# Reshaping a minibinder for lactoylglutathione lyase

A tryptophan offers its broad, flat ring from a strand of our target, lactoylglutathione lyase from Bacillota. Around it lies a largely hydrophobic patch, edged with arginines and asparagines. The structures and binding effects described here are all predicted by computer, and none has been measured.

The target sequence: MNLCWITLNVKNMQESLKFYNELLGIKIFRKFSPRPGVDIAMLGEEGNPKIELICSRNNNSEIQSRGISIGFEVKSLDESMEYMKSKGIVIKRGPISPSPKVKFFFIDDPDGIEIQIVENR

The starting binder: NPEEDEKDPEFQEFLKGFNKRMDELEERTAGLSKEEQDEQIRRYLNSFMAMYQQFEKEKRARQQ

The predicted pose of the binder on its target:
């Protein structure tokens, strides 16, 4: 059993792509509109798990993401924090270092989903 | 590649089938409240990745 993808039903595709693709640097693997009012994007490298973004006019509910946290690994947490600040991104929590080899911080995506940026040494 | 997918006739045929099923679902659910219908459409849209991955597997098999 392997993790294949996570689907996020998002309020605004352009804002989500600005966050995941432009800010976080996650590559667009596929992006299309199967019909008017539906946009789908798949983010990630070929052969790796994907983030699927679905934006649909049929999704009018507020996204409930309590208890979900999505982690992304970086080479340098300090550089990533400076980058986020330079882009005007609010660091929600951290930096936190529970041990000498692990540190992380948290931001929110456009829909309020918690994102954890982690450095493992 | 988004530009490559837009010009791929096999991908466009896949999308037509996906949309036909969505149209049928919309008809079957027309008697529900807007909220109930939207929830069923949203659940159907969550099937896209699984159906797309099967389409890609079949396409790759034909190209060998």
């Amino acid at each position: 059993m392997n993790l294949c993808w996570i689907t996020l039903n998002v309020k605004n595709m352009q804002e989500s792509l600005k966050f995941y693709n432009e800010l976080l640097g996650i590559k667009i693997f596929r992006k299309f509109s199967p019909r008017p009012g539906v946009d789908i994007a798949m983010l990630g490298e070929e052969g790796n798990p994907k983030i699927e973004l679905i934006c649909s006019r049929n999704n009018n509910s507020e996204i409930q993401s309590r208890g979900i946290s999505i982690g992304f690994e970086v080479k340098s947490l300090d550089e990533s924090m400076e980058y986020m600040k330079s882009k005007g991104i609010v660091i929600k929590r951290g930096p936190i270092s529970p041990s000498p080899k692990v540190k992380f911080f948290f931001i929110d995506d456009p829909d309020g989903i918690e994102i954890q940026i982690v450095e493992n040494r | 590649n988004p530009e490559e997918d837009e010009k791929d006739p096999e991908f466009q045929e896949f999308l037509k089938g996906f949309n036909k099923r969505m149209d049928e679902l919309e008809e079957r659910t027309a008697g529900l409240s807007k909220e109930e219908q939207d929830e069923q459409i949203r659940r159907y849209l969550n099937s896209f990745m699984a159906m797309y991955q099967q389409f890609e597997k079949e396409k790759r098999a034909r190209q060998q």

The binder has 64 residues, forming an opening loop and two helices. Helix 1 meets the target's loop at Pro34 and Arg35, while helix 2 crosses the strands bearing its Trp5, Phe32 and Met42. Each step applies script-chosen changes to the best design so far, called the reference.

## Step 1: E3Q

Problem: Only variants that improve binding earn a place. Does E3Q qualify?

Solution: It doesn't; predicted binding is flat. Neither glutamate nor glutamine at this binder loop position holds a steady contact with the target. The starting design remains the reference.

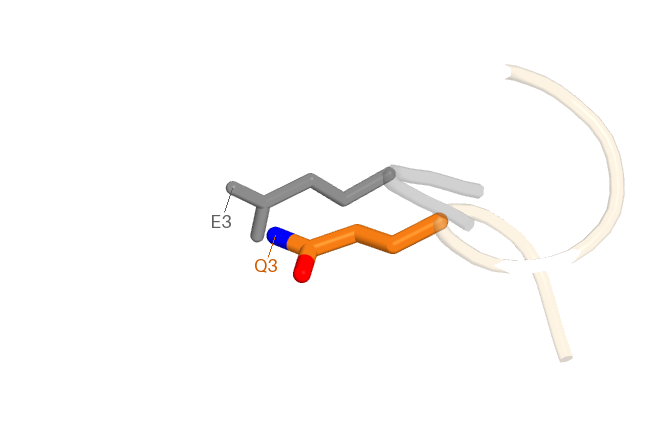
E3Q, with the old side chain gray and the new one orange; target residues are blue in close-ups, though none is near enough here. Only one of the repeated predictions is pictured each time, with dashes for its possible hydrogen bonds; the discussion ignores those that don't recur across predictions.

## Step 2: P2F

Problem: After P2F, does the binder attach better than before?

Solution: No, it is predicted to attach about as before. The binder's Pro2 only grazes target Lys31, whereas phenylalanine rests against Ile28, Arg30 and Lys31. The extra contact brings no clear benefit, so proline stays.

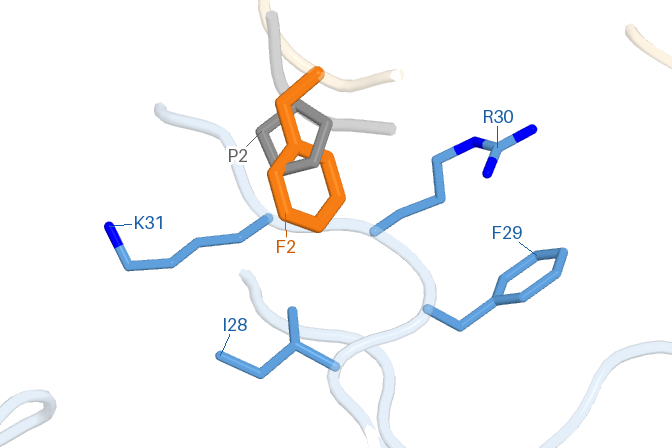
P2F beside target Ile28, Phe29, Arg30 and Lys31.

## Step 3: N1R, D23P and A50E

Problem: Do N1R, D23P and A50E weaken or strengthen the association?

Solution: They greatly weaken the predicted association, leaving no reliable bound structure. In the reference, binder Asn1 brushes target Phe29 and Arg30, Asp23 forms a salt bridge with target Arg35, and Ala50 sits against target Trp5. Proline may disrupt helix 1, and glutamate may suit the tryptophan poorly, but their effects cannot be separated.

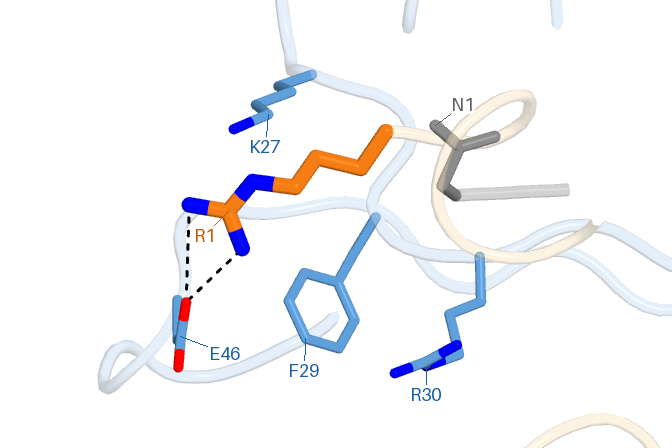
N1R near target Lys27, Phe29, Arg30 and Glu46.

## Step 4: E4P and Q53E

Problem: Which way does binding move with E4P and Q53E?

Solution: Upward: predicted binding improves, and both changes enter the reference. Binder position 4 has no steady contact before or after, while position 53, on helix 2, loosens its contact with target Trp5. Elsewhere, the backbone of binder Asn19 gains a hydrogen bond to target Arg35. Proline may stiffen the loop, but the contacts offer no clear explanation.

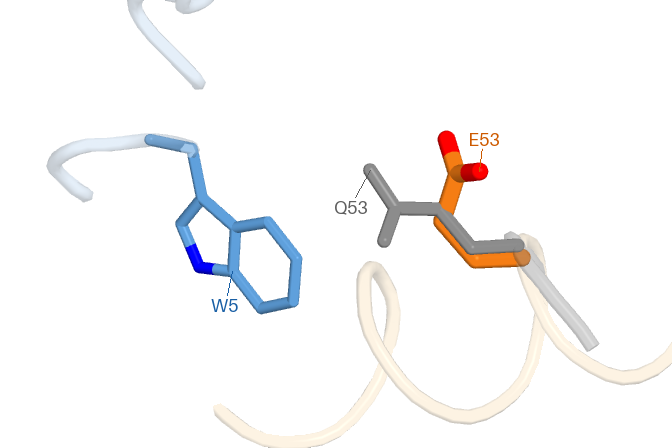
Q53E beside target Trp5.

## Step 5: M22F

Problem: Rate M22F: helps, hurts or neutral?

Solution: It helps predicted binding and is carried forward. Both side chains lean from helix 1 onto target Arg35, and binder Asn19 now adds a hydrogen bond to that arginine. A rigid aromatic ring plausibly supports arginine's flat, charged end better than flexible methionine does.

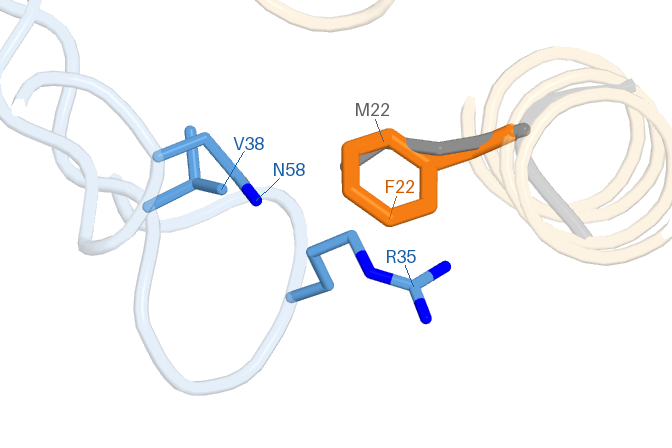
M22F with target Arg35, Val38 and Asn58.

## Step 6: N1S and E3Q

Problem: My budget covers only better binders. Does N1S with E3Q qualify?

Solution: It doesn't; computed binding is level. Binder position 1 still has no lasting contact, while Gln3 settles against target Arg30, which Glu3 only skims. Binder Phe48 and Tyr52 also reach target Pro34 and Phe32 respectively, but the reference stands.

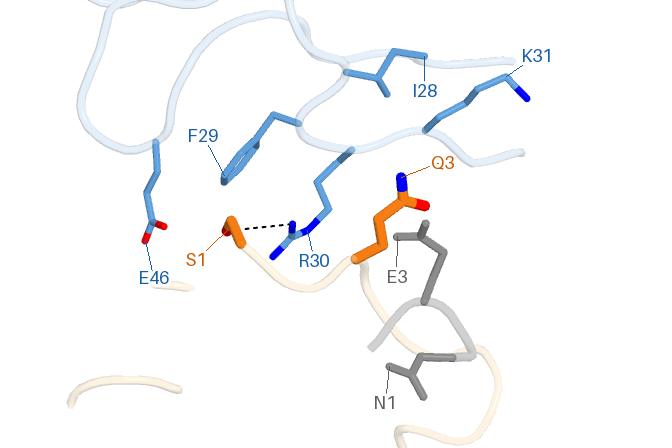
N1S and E3Q near target Phe29, Arg30 and Lys31, with the old binder overlaid on the new pose.

## Step 7: D38T and L45R

Problem: Does the binder hold on better after D38T and L45R?

Solution: No, it is predicted to hold far less well, and cannot be placed with confidence. In the reference's helix 2, Asp38 hydrogen-bonds to target Asn58 and Asn60, and Leu45 nestles against target Val38 and Ile54. Forcing a charge into that greasy spot is probably costly, though losing the aspartate may matter too.

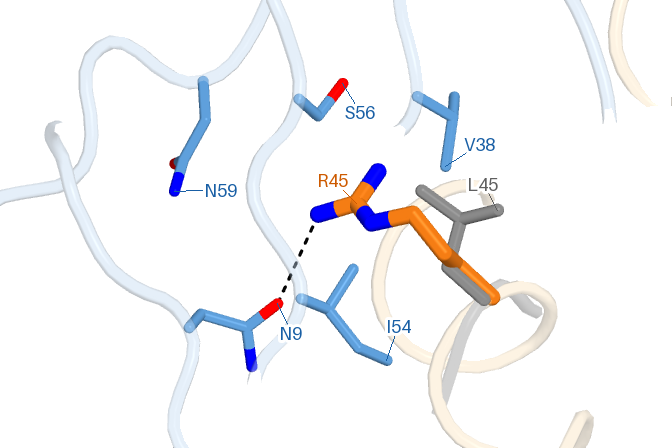
L45R among target Asn9, Val38, Ile54, Ser56 and Asn59.

## Step 8: L15F

Problem: Does L15F weaken or strengthen the association?

Solution: It weakens the modelled association. Leu15 on binder helix 1 touches target Pro34, and phenylalanine reaches Phe32 as well. However, binder Asp5 loses its salt bridge to target Arg30. The larger ring may nudge the opening loop, though the contacts don't settle the cause.

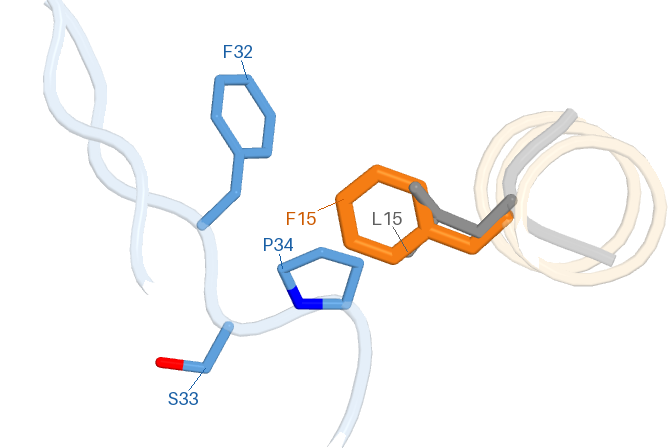
L15F beside target Phe32, Ser33 and Pro34.

## Step 9: E3M, F22W and I41T

Problem: In which direction do E3M, F22W and I41T move binding?

Solution: Downward: predicted binding deteriorates sharply. Binder Trp22 spreads beyond target Arg35 onto Pro34 and Val38, but Met3 gives up a faint contact with target Arg30. Thr41 loses isoleucine's hold on target Asn58, and binder Asp38 loses its hydrogen bond there. Releasing that loop may outweigh the new packing, although no change is tested alone.

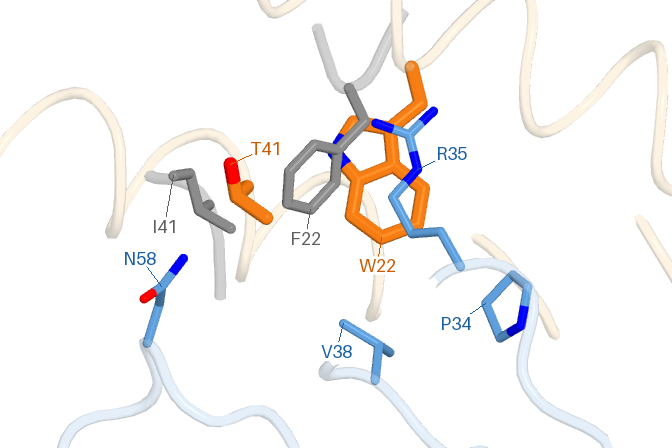
F22W and I41T with target Pro34, Arg35, Val38 and Asn58.

## Step 10: F11L and L45E

Problem: Is F11L with L45E helpful, harmful or neutral?

Solution: Harmful to predicted binding. Binder Leu11 hardly reaches target Phe32, where Phe11 rests. Glu45 trades leucine's packing on target Val38 and Ile54 for a hydrogen bond to Ser56, and binder Asp38 lets go of target Asn58. Together with step 7, this suggests that position 45 suits neither charge.

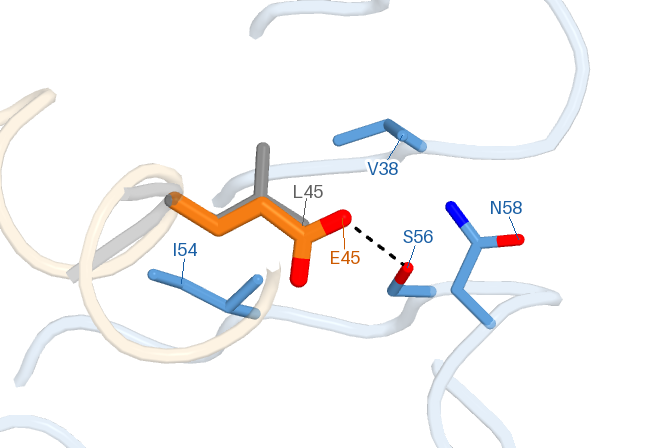
L45E among target Val38, Ile54, Ser56 and Asn58.

## Step 11: M49E and Y52Q

Problem: If only improvements make the cut, does M49E with Y52Q qualify?

Solution: It doesn't; predicted binding goes down. Binder Met49 lies against target Trp5, Met42, Lys50 and Glu52. Glutamate gains a salt bridge to target Arg30 but sits near Glu52, which probably repels it. Meanwhile, binder Gln52 lacks tyrosine's hydrogen bond to target Arg30 and its packing on Arg30 and Met42. Either change could be responsible.

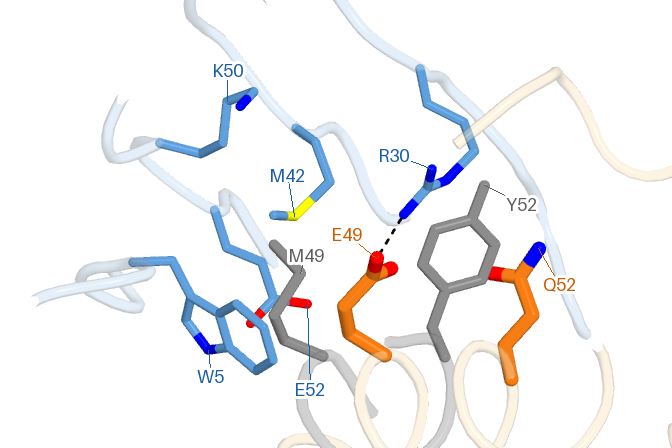
M49E and Y52Q with target Trp5, Arg30, Met42, Lys50 and Glu52.

## Step 12: Y52A

Problem: Could you say whether the binder attaches better after Y52A?

Solution: No, it is expected to attach less well. Alanine loses the tyrosine's contacts with target Arg30 and Met42. Binder Leu45 and Phe48 also slip off target Ile54 and Met42 respectively, suggesting that a larger side chain helps seat helix 2 in this reference.

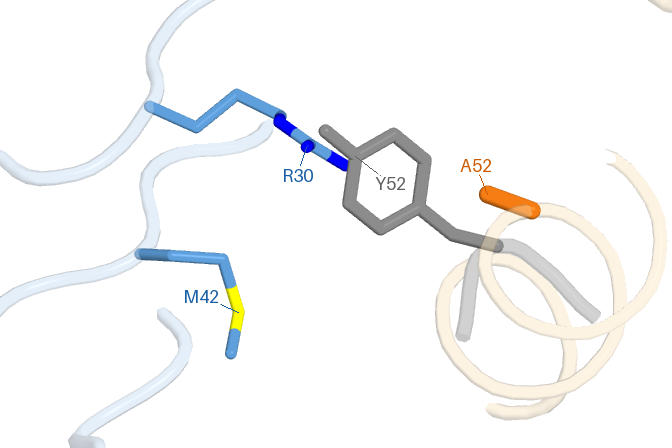
Y52A beside target Arg30 and Met42.

## Step 13: L15I, N19H and L45H

Problem: Do L15I, N19H and L45H loosen or tighten the association?

Solution: They loosen the predicted association severely. In the reference, these binder positions engage target Pro34, Arg35, Val38 and Ile54. The variant sits differently, with His19 hydrogen-bonding to the backbone of target Ser97 and His45 to target Ser99. Altering several anchors together apparently costs the binder its original fit.

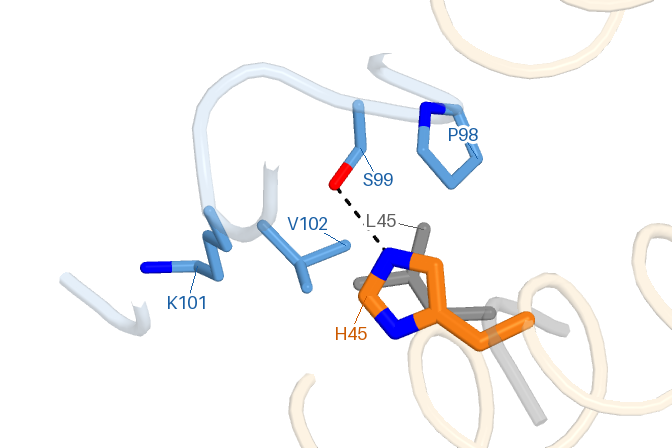
L45H near target Pro98, Ser99, Lys101 and Val102, with the old binder overlaid on the new pose.

## Step 14: F22Y, E53Q and K59R

Problem: Which way does binding shift with F22Y, E53Q and K59R?

Solution: Downward: computed binding worsens. Binder Tyr22 stays on target Arg35 and adds a hydrogen bond to Asn58. Binder Gln53 regains target Trp5, and position 59 remains uninvolved. The salt bridge from binder Asp5 to target Arg30 disappears, but no single cause is clear.

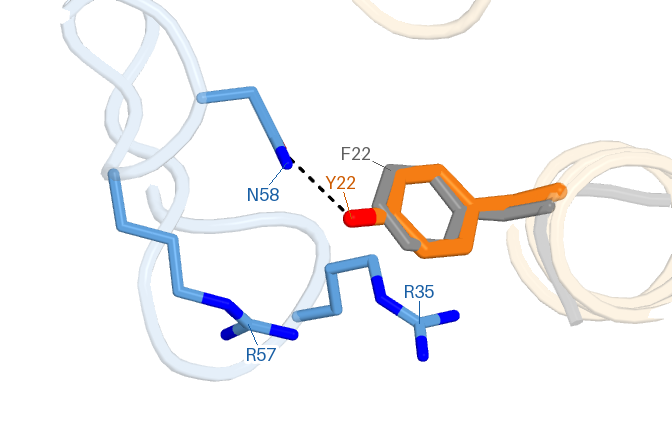
F22Y with target Arg35, Arg57 and Asn58.

## Step 15: M49I

Problem: Rate M49I: helps, hurts or neutral?

Solution: Neutral for predicted binding. Isoleucine keeps methionine's packing on target Trp5, Met42 and Glu52, drops Lys50, and adds a backbone hydrogen bond to Glu52. One hydrophobic side chain seems to stand in for the other, and the reference is still the design from step 5.

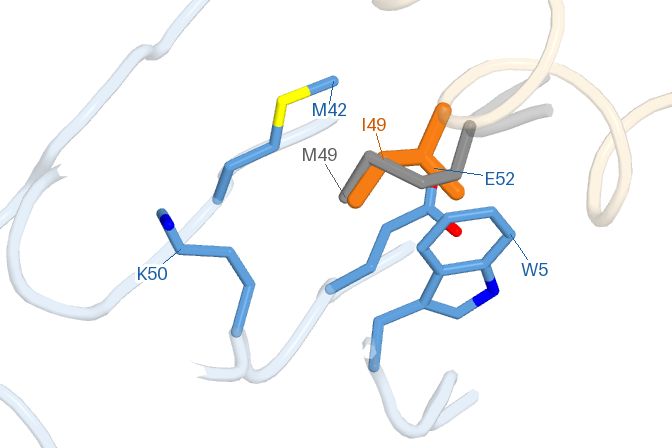
M49I among target Trp5, Met42, Lys50 and Glu52.

## Step 16: F22L

Problem: I can afford only variants that bind better. Does F22L qualify?

Solution: It doesn't; modelled binding falls. Leucine still touches target Arg35, but binder Asn19 loses the hydrogen bond gained in step 5. This supports the idea that phenylalanine's flat ring offers something beyond hydrophobicity.

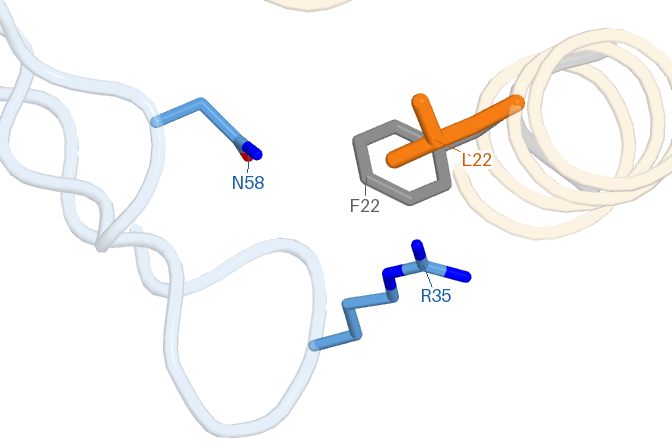
F22L beside target Arg35 and Asn58.

## Step 17: E6Y

Problem: Does the binder attach better once it carries E6Y?

Solution: Yes, it is predicted to attach better, and becomes the reference. Binder Glu6 merely brushes target Phe32, whereas tyrosine hydrogen-bonds to the backbone of Ser33. Binder Pro2 now meets target Ile28 and Lys31, and Pro4 rests on target Phe32.

Docking the opening loop seems to outweigh the losses: binder Asp5, Phe11 and Asn46 give up their links to target Arg30, Phe32 and Asn9 respectively. The Asp5 salt bridge therefore looks dispensable here.

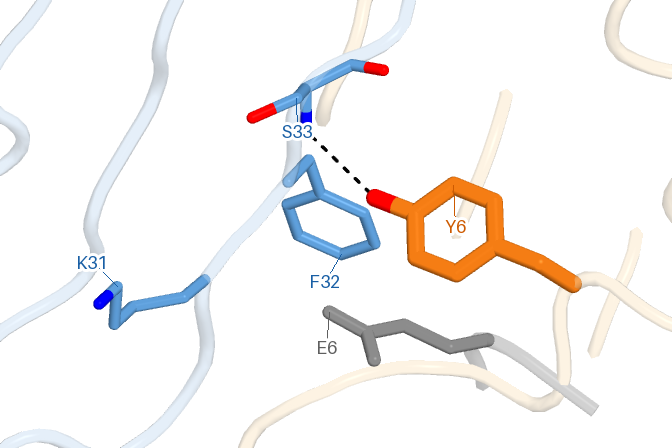
E6Y beside target Lys31, Phe32 and Ser33.

## Step 18: E3Q, M49Y and A50G

Problem: Do E3Q, M49Y and A50G weaken or strengthen the association?

Solution: They strengthen the predicted association, and all are kept. Where binder Glu3 only grazes target Lys31, glutamine hydrogen-bonds to the backbone of Phe29 and Lys31. Binder Tyr49 retains target Trp5, Phe32 and Met42, leaves Glu52, and hydrogen-bonds to Arg30. Gly50, like alanine, scarcely meets target Trp5.

E3Q is neutral in earlier steps, which makes it tempting to credit the tyrosine. However, the loop's contacts have since changed, so the gain belongs to the set.

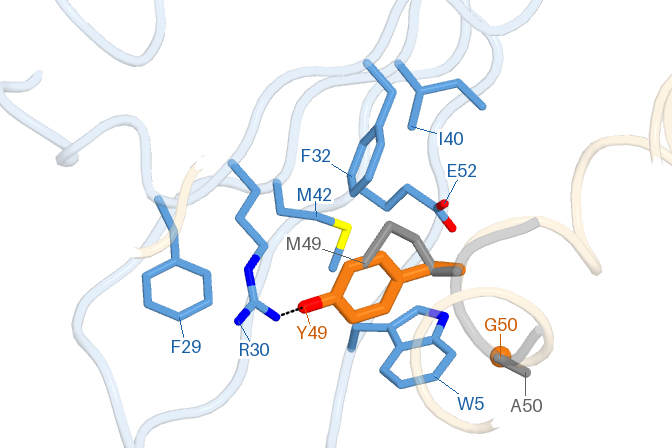
M49Y and A50G with target Trp5, Arg30, Phe32, Met42 and Glu52.

## Step 19: Y52V

Problem: In which direction, if any, does Y52V move binding?

Solution: Neither: predicted binding is about the same, so tyrosine stays. Valine keeps contact with target Phe32 but loses Arg30. Unlike alanine in step 12, it may retain enough bulk, or binder Tyr49 may now cover that arginine.

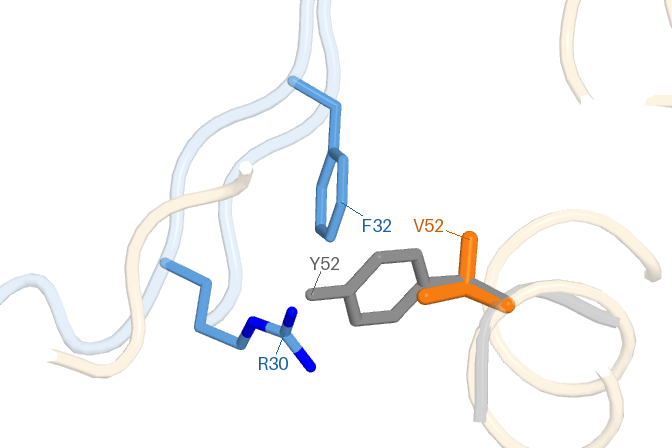
Y52V beside target Arg30 and Phe32.

## The final design

The best design comes from step 18 and is predicted to bind far better than the start, with a confidently modelled interface. It carries E3Q, E4P, E6Y, M22F, M49Y, A50G and Q53E.

Its sequence: NPQPDYKDPEFQEFLKGFNKRFDELEERTAGLSKEEQDEQIRRYLNSFYGMYEQFEKEKRARQQ

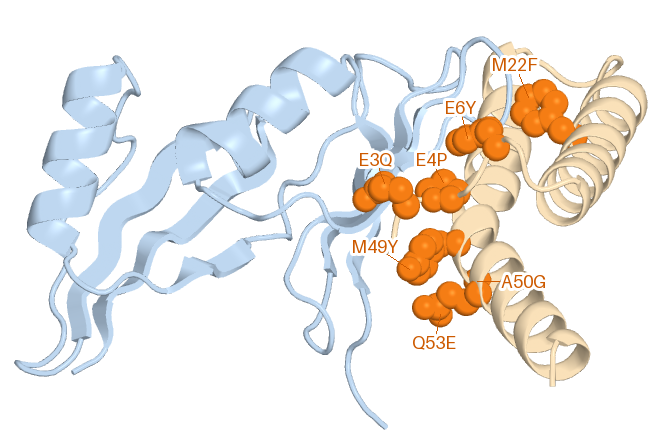
The whole final complex, with the target pale blue, the binder pale orange and side chains that differ from the start as orange spheres.

## What this target wants

On helix 2, the predictions favor hydrophobic and aromatic side chains facing the target's strands. Binder Leu45 covers target Val38 and Ile54, Phe48 covers target Phe32 and Ile40, and Tyr49 spans target Trp5 and Arg30. In that setting, binder position 52 accepts tyrosine or valine. At the edge, binder Asp38 and Ile41 hold target Asn58.

On helix 1, they favor surrounding target Arg35 with a ring at Phe22, hydrogen bonds from Asn19 and a negative charge at Asp23, while Leu15 rests on target Pro34. In the opening loop, they favor side chains such as Gln3 and Tyr6 that hydrogen-bond to the target's backbone.

Single changes to the binder argue against phenylalanine at 15, leucine at 22 and alanine at 52. Combined changes warn, less directly, against charged or polar residues at 45, glutamate at 49, threonine at 41 and proline within helix 1.